Interviewer: The target is Immunity protein 8 from Paracoccus: MRASIKSLDIEGLDDPEAWPEDIEYFAALIVMTIGPDYEDAGEFFSCTVCSPLWFAENVLKTKRLDPSHEDIQHPPKFGRHYLFATRFNEKLIVEAVRHWVTSQEGVDWQDLAVRLSRNLAWEFEDYREYVEAPQ

The starting minibinder is: RLRLALRERSDPGFVKVLVVVPRAIDVDENGRAVLYGSISEYDLGKRRFFLLRVAKISVDPEGKPSFKALASASGAKDLDDAIARLEEMIEAQQ

The predicted pose of the binder on its target:
């Protein structure tokens, strides 16, 4: 079973009609519907495309100061579902995503969706029922 | 009956609010189906960004769940606006 991208949009740019003001300091969300290549339907997947400069400033640097830490440290962090590009180039970003997605194979949709989730946020990968605590 | 699932990602700069809205379900030879809605909130530096999604959750007779994307939208101003828009999107699927 191979994956097909049913839709792809780039969201969250500063100006939805224009490129980022600084092509070396940007972040955007790639929003997709992906499903089996023999069907029209798909499921939601996404990833954050960003520059290393943006990632360092916005993800690796802590915005919450701990008053108990005198030197304000930036602890190491895991990052999930990022696509890194040193410069914003919509064509190259879309080509990289399409190439990787279409190179994935699975024995069924569940297997394929799990493989896609290695780099993409699968909308339902962590689904669980929430139960409110009694009041 | 309404089931509300709240989920927050621990990743810096990203918060996801998960909303499950049950609808009337007809049991057929393929099992039960329910509409599912979600709101994802992202901090992309200069502004918060909300992504709204509606999907169908189906459970086959063997109890295996499946998900089918139905609608998505963006452009909500805040969480209250996102919730209101999501409710409209769910009603539009009925």
């Amino acid at each position: 079973m191979r994956a097909s991208i049913k839709s792809l949009d780039i969201e969250g740019l500063d100006d939805p009609e224009a490129w980022p003001e600084d092509i070396e300091y940007f972040a955007a969300l790639i929003v997709m519907t992906i499903g089996p290549d023999y069907e029209d339907a798909g499921e939601f997947f996404s990833c954050t495309v960003c520059s290393p400069l943006w990632f360092a400033e916005n993800v690796l640097k802590t915005k919450r100061l701990d008053p108990s830490h005198e030197d304000i440290q930036h602890p190491p962090k895991f990052g999930r579902h990022y696509l890194f590009a040193t410069r914003f180039n919509e064509k190259l970003i879309v080509e990289a995503v399409r190439h990787w997605v279409t190179s994935q194979e699975g024995v069924d949709w569940q297997d394929l969706a799990v493989r896609l989730s290695r780099n993409l946020a699968w909308e339902f990968e962590d689904y669980r029922e929430y139960v409110e605590a009694p009041q | 009956r309404l089931r509300l699932a709240l989920r927050e990602r621990s990743d810096p700069g990203f918060v996801k609010v998960l909303v499950v809205v049950p609808r009337a379900i007809d049991v057929d030879e393929n099992g039960r189906a329910v509409l599912y809605g979600s709101i994802s909130e992202y901090d992309l530096g200069k502004r918060r960004f909300f992504l709204l999604r509606v999907a169908k959750i189906s459970v086959d007779p063997e109890g295996k769940p499946s998900f089918k994307a139905l609608a998505s939208a963006s452009g909500a101003k805040d969480l209250d606006d996102a919730i209101a828009r999501l409710e409209e999107m769910i009603e539009a699927q009925q």

All structures and binding outcomes here are predictions, with no experimental measurements behind them.

The first trial swaps binder glycine 13 to histidine and phenylalanine 14 to glutamine. Is tighter binding predicted?

Designer: Yes, and both swaps enter the parent sequence. In this loop, Gln14 gives up phenylalanine's packing against target Tyr82, but His13 now packs against target Trp54 and Tyr82 and hydrogen-bonds to the latter. Binder Pro12 and Ala69 lose some packing. The histidine plausibly compensates, though neither swap is tested alone.

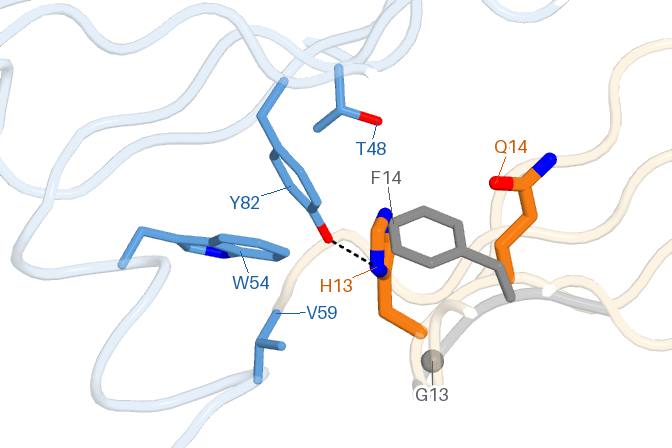
Glycine 13 to histidine and phenylalanine 14 to glutamine near target Trp54 and Tyr82, with old side chains gray, new ones orange and target residues blue. Only one of the repeated predictions is pictured each time, with dashes for its possible hydrogen bonds; only those that persist from model to model count as bonds in the text.

Interviewer: Might swapping binder aspartate 11 to alanine be expected to weaken binding?

Designer: Yes, far poorer binding is expected. Asp11, in the same loop, packs against and hydrogen-bonds to target Tyr82; with alanine, the binder cannot be placed reliably. That contact may matter in this particular parent sequence.

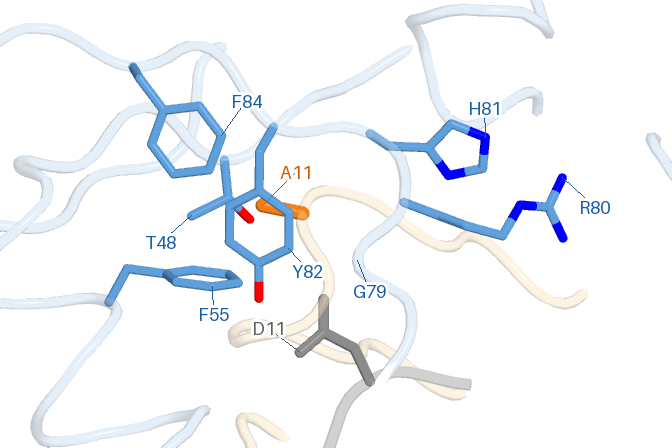
Aspartate 11 to alanine, overlaid on the earlier pose near target Arg80, His81 and Tyr82.

Interviewer: Would binder leucine 44 to isoleucine with glycine 45 to leucine make a stronger or weaker candidate?

Designer: Much weaker, the prediction suggests, with no dependable binding arrangement. Leu44 rests against target Gly12, while Gly45 grazes target Trp54. Adding branching near the backbone and removing a flexible glycine could distort this loop.

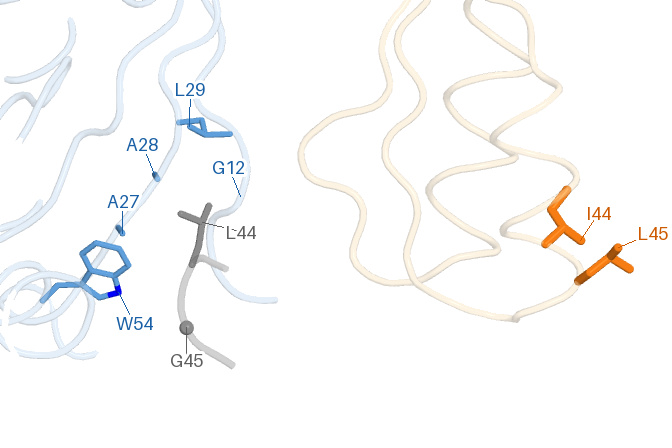
Leucine 44 to isoleucine and glycine 45 to leucine, overlaid on the earlier pose near target Gly12 and Trp54.

Interviewer: Does binder phenylalanine 49 to tryptophan leave affinity intact?

Designer: No, predicted affinity drops sharply. Either ring at this strand position lies against target Glu11, Gly12 and Leu29, but with tryptophan the binder shifts. The larger ring probably fits only by disturbing the wider interface.

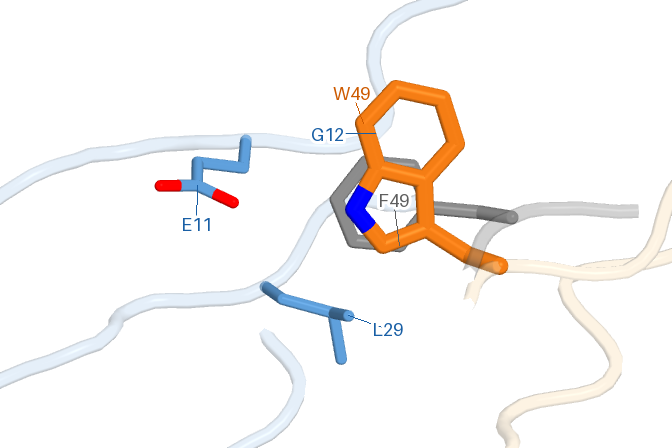
Phenylalanine 49 to tryptophan beside target Glu11, Gly12 and Leu29.

Interviewer: Does the binder hold more tightly with its serine 10 swapped to glutamate?

Designer: No, modelled binding is far weaker. Loop residue Ser10 only brushes target Arg80. Glutamate could in principle pair with that arginine, yet no convincing complex emerges. The contacts don't explain this loss.

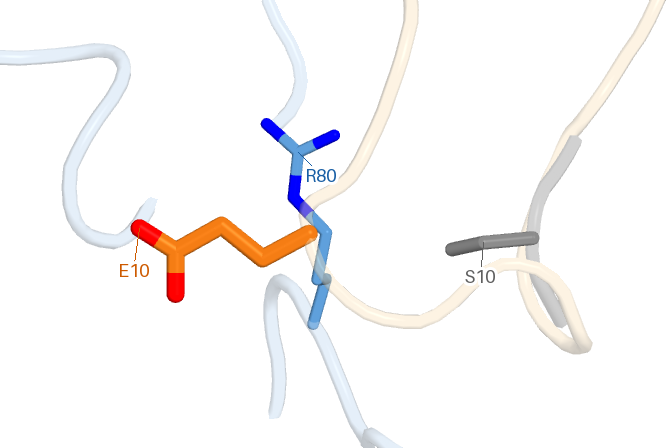
Serine 10 to glutamate, overlaid on the earlier pose near target Arg80.

Interviewer: Might binder arginine 7 to histidine, histidine 13 to phenylalanine and arginine 47 to proline impair binding?

Designer: Yes, much poorer binding is expected, and the placement becomes uncertain. Arg7 skims target Glu123 and Asp126, and Arg47 skims target Asp14. Phenylalanine cannot reproduce His13's hydrogen bond to target Tyr82, and proline may constrain its loop, but the effects cannot be separated.

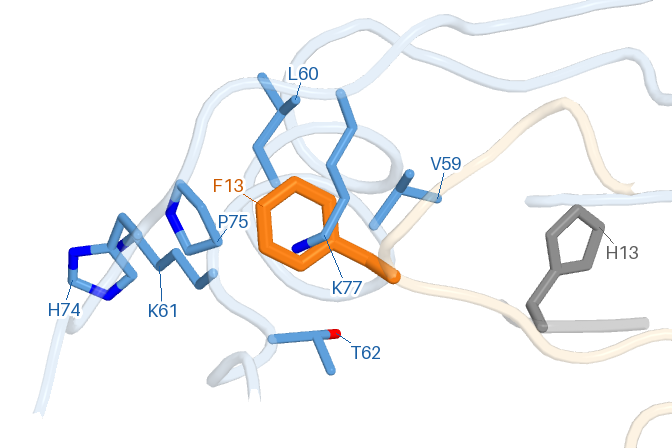
Histidine 13 to phenylalanine, overlaid on the earlier pose near target Val59, His74 and Lys77.

Interviewer: Would binder serine 72 to glutamine give a stronger or weaker candidate?

Designer: Stronger, by prediction, so it joins the parent sequence. On its strand, serine touches target Phe44; the longer glutamine also reaches target Val31, probably covering this hydrophobic patch better. Elsewhere, binder Leu44 gains packing with target Ala28, binder Lys46 a salt bridge to target Glu21, and binder Arg53 a hydrogen bond to target Phe45's backbone.

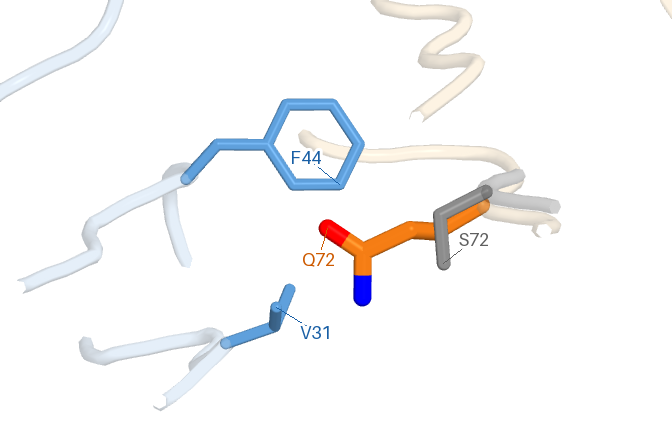
Serine 72 to glutamine beside target Val31 and Phe44.

Interviewer: Does affinity survive binder lysine 16 to arginine, aspartate 28 to threonine and alanine 55 to serine?

Designer: No, computed affinity falls steeply. Among these strand residues, Lys16 forms a salt bridge with target Glu123, Ala55 meets target Phe124, and Asp28 has no lasting contact. The variant lacks a trustworthy pose, leaving the cause unclear.

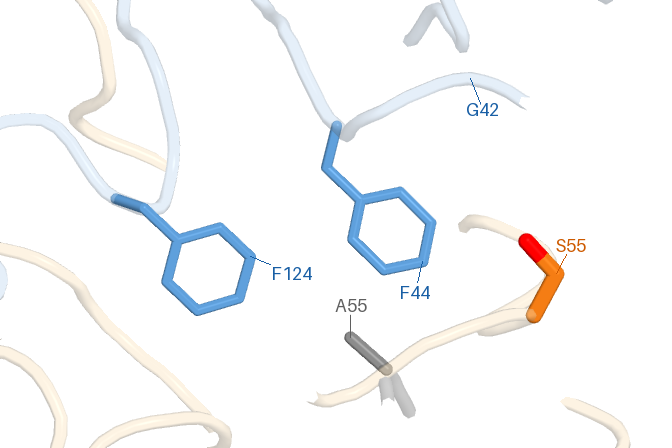
Alanine 55 to serine, overlaid on the earlier pose near target Phe44 and Phe124.

Interviewer: Is binding tighter with binder valine 34 to tyrosine and tyrosine 36 to arginine?

Designer: No, it is predicted to be far weaker, with no settled pose. Tyr36 hydrogen-bonds to target Glu123 and packs against it and target Phe124, while Val34, on the same strand, has no regular target partner. Added bulk at 34, altered contacts at 36, or their combination could be responsible.

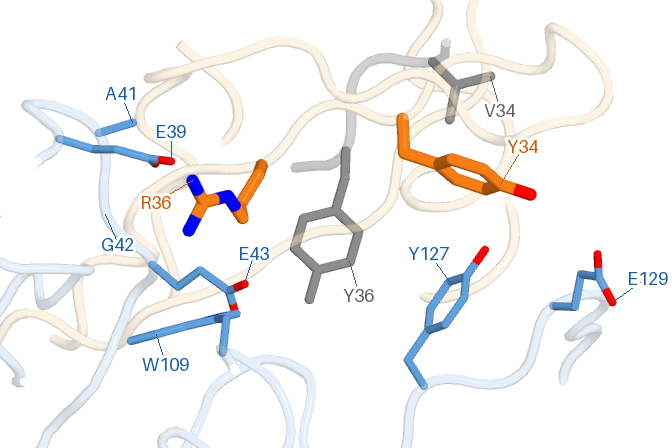
Valine 34 to tyrosine and tyrosine 36 to arginine, overlaid on the earlier pose near target Glu43, Tyr127 and Glu129.

Interviewer: Might binder valine 59 to isoleucine make binding poorer?

Designer: No, predicted binding is similar, and the swap is not kept. This strand position trades a glancing contact with target Glu129 for one with target Tyr127, suggesting it is peripheral. Binder Arg32 gains a salt bridge to target Glu129 without evident benefit.

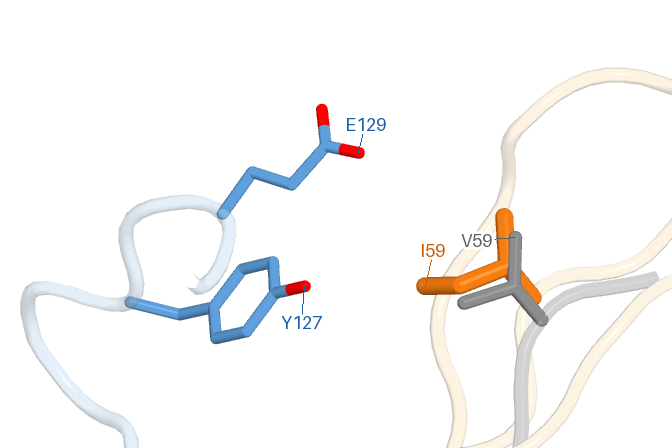
Valine 59 to isoleucine beside target Tyr127 and Glu129.

Interviewer: Is the candidate stronger or weaker with binder arginine 9 to lysine, alanine 55 to phenylalanine and glutamine 72 to isoleucine?

Designer: Far weaker, as modelled. Position 9 makes no consistent contact either way. Phe55 still meets target Phe124, and Ile72 target Val31 and Phe44, but binder Tyr36 loses its hold on target Glu123 and Phe124. The new ring may crowd it out, though this trial doesn't isolate that.

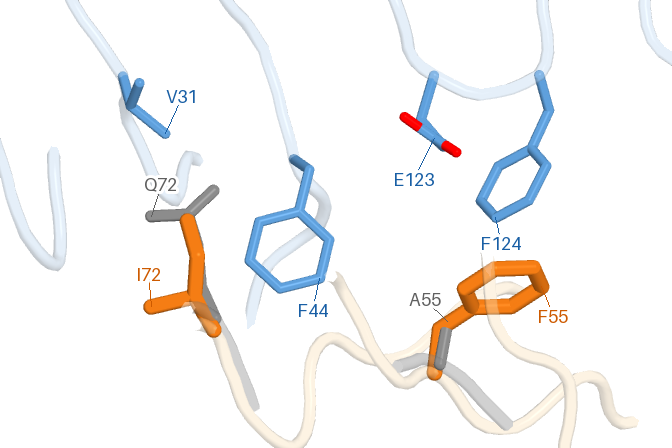
Glutamine 72 to isoleucine and alanine 55 to phenylalanine beside target Val31, Phe44, Glu123 and Phe124.

Interviewer: Do binder histidine 13 to lysine and tyrosine 36 to proline leave affinity intact?

Designer: No, predicted affinity drops greatly. Lys13 loses histidine's packing against target Trp54, and Pro36 loses tyrosine's contacts with target Glu123 and Phe124. The binder moves, gaining some polar contacts while its Ile57 and Pro65 leave target Tyr127. Proline lacks a backbone amide hydrogen and may also disrupt the strand.

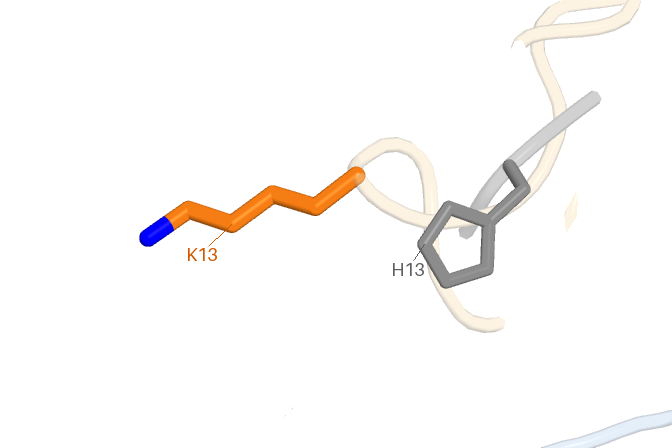
Histidine 13 to lysine, with the old binder overlaid on the new pose and no target residue close enough to draw.

Interviewer: Do binder leucine 44 to methionine, alanine 71 to glutamate and glutamine 72 to glutamate tighten binding?

Designer: No, computed binding is much weaker, and the docking is unresolved. Leu44 sits against target Ala28, Ala71 lightly touches target Phe44, and Gln72 covers target Val31 and Phe44. Two negative charges beside that hydrophobic patch could be costly, although methionine may contribute.

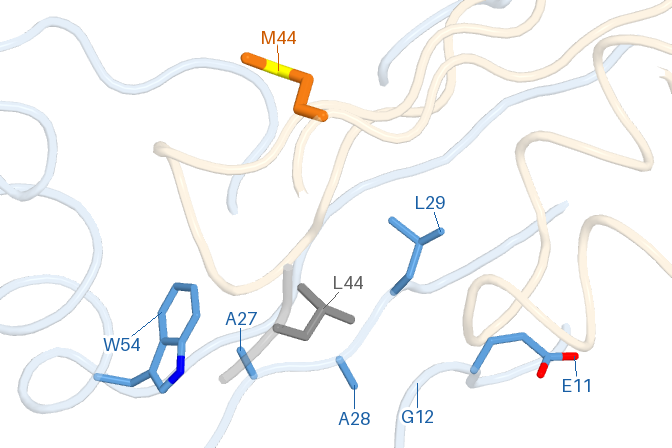
Leucine 44 to methionine, overlaid on the earlier pose near target Ala27, Ala28 and Trp54.

Interviewer: Might binding suffer with binder aspartate 11 to alanine, tyrosine 36 to arginine and serine 74 to threonine?

Designer: No, better binding is expected, and all three enter the parent sequence. Arg36 replaces a hydrogen bond to target Glu123 with a salt bridge and still lies against target Phe124. Loop residue Thr74 keeps serine's hydrogen bond to target Glu11 and adds packing. Ala11 gives up target Tyr82.

Ala11 fared badly alone, as did Arg36 alongside Tyr34, so their effects apparently depend on the surrounding sequence. No single swap can take the credit.

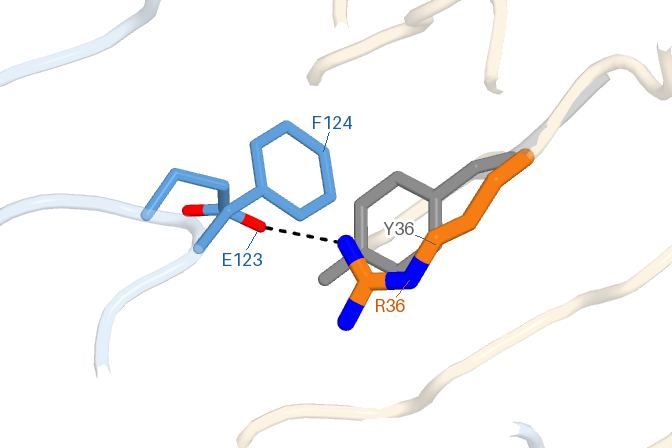
Tyrosine 36 to arginine beside target Glu123 and Phe124.

Interviewer: Would binder arginine 53 to glutamate with phenylalanine 67 to methionine be stronger or weaker?

Designer: Much weaker in the prediction, with no credible placement. Arg53 packs against target Phe44, hydrogen-bonds to target Phe45's backbone and pairs with target Glu123, which glutamate would probably repel. On the next strand, Phe67 contacts target Glu43, Phe124 and Tyr127, a surface methionine may fill less well.

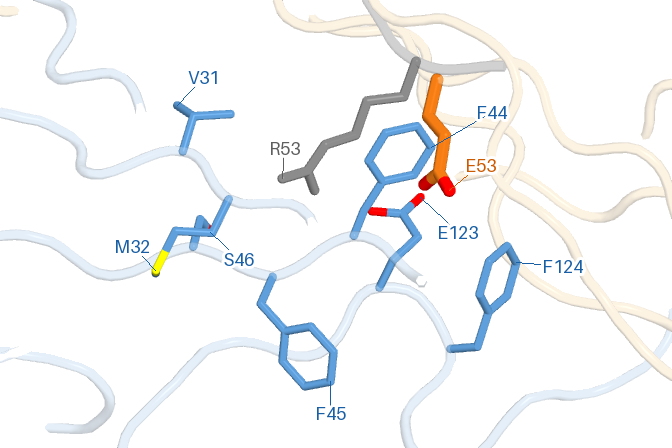
Arginine 53 to glutamate, overlaid on the earlier pose near target Phe44, Phe45 and Glu123.

Interviewer: Is affinity preserved with binder alanine 55 to serine, valine 59 to isoleucine and aspartate 81 to glutamate?

Designer: Yes, predicted affinity is about the same, and the parent sequence stays. Ser55, still small, keeps the packing against target Phe124. Ile59 grazes target Tyr127 and Glu129, and helix position 81 remains without a steady contact. Binder Phe67 gains target Trp122, while binder Thr74 loses its hydrogen bond to target Glu11.

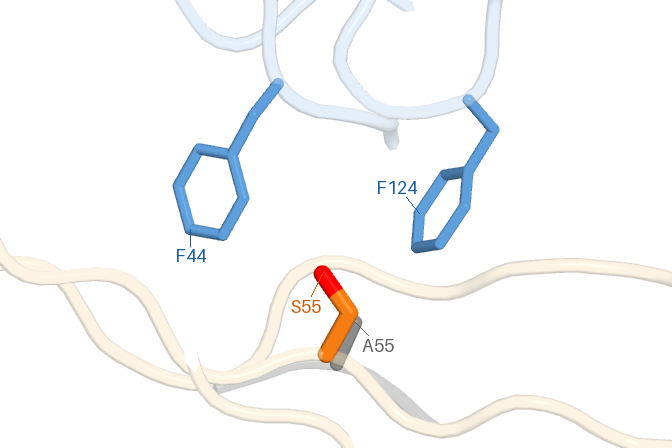
Alanine 55 to serine beside target Phe44 and Phe124.

Interviewer: Is binding tighter with binder valine 27 to glutamate and alanine 55 to serine?

Designer: No, modelled binding is essentially unchanged, so neither is kept. Strand position 27 has no stable target contact either way. Ser55 stays against target Phe124 and adds a hydrogen bond to target Glu123, but binder Ser38 and Arg53 lose their bonds to that glutamate, perhaps cancelling the gain.

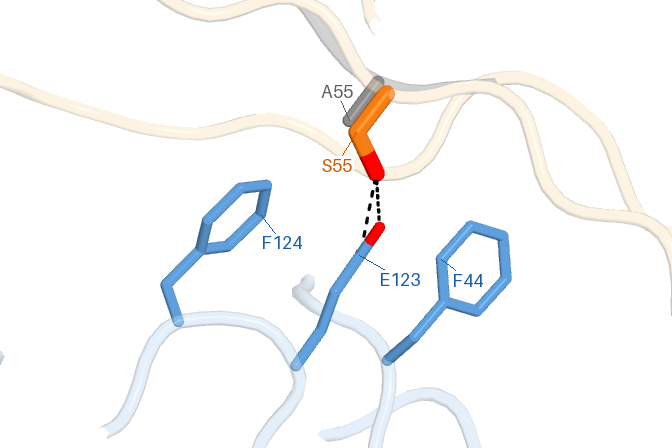
Alanine 55 to serine beside target Phe44, Glu123 and Phe124.

Interviewer: Which design comes out best overall?

Designer: The one carrying Ala11, His13, Gln14, Arg36, Gln72 and Thr74. It is predicted to bind far better than the start, with a confidently modelled interface: RLRLALRERSAPHQVKVLVVVPRAIDVDENGRAVLRGSISEYDLGKRRFFLLRVAKISVDPEGKPSFKALAQATGAKDLDDAIARLEEMIEAQQ

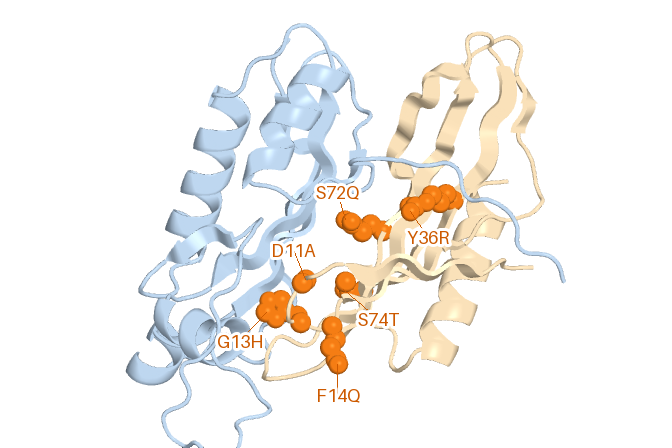
The whole final complex, with the target pale blue, the binder pale orange and side chains that differ from the start as orange spheres.

Interviewer: What does this target want from a binder?

Designer: The predictions favor strands that cover its hydrophobic patches, with positive charges facing its acidic residues. Binder Arg36 and Arg53 pair with target Glu123, supported by binder Ser38. Binder Ile57 and Phe67 cover target Phe124 and Tyr127, alongside a small residue at 55, either alanine or serine. Binder Tyr42 and Phe49 meet target Leu29, binder Leu51 meets target Val31, and the long, neutral Gln72 spans target Val31 and Phe44. Binder Ala69 adds a backbone hydrogen bond to target Gly42.

In the binder's loops, they favor His13 and Leu44 against target Trp54, and Thr74 against target Glu11.

They argue against tryptophan at binder position 49 and glutamate at 10. Less certainly, because those swaps came in groups, they disfavor acidic residues at 53, 71 and 72, bulk at 34, 45 and 55, and proline at 36. Removing binder Asp11 is favored only in combination with other swaps, so each change needs judging within the sequence that carries it.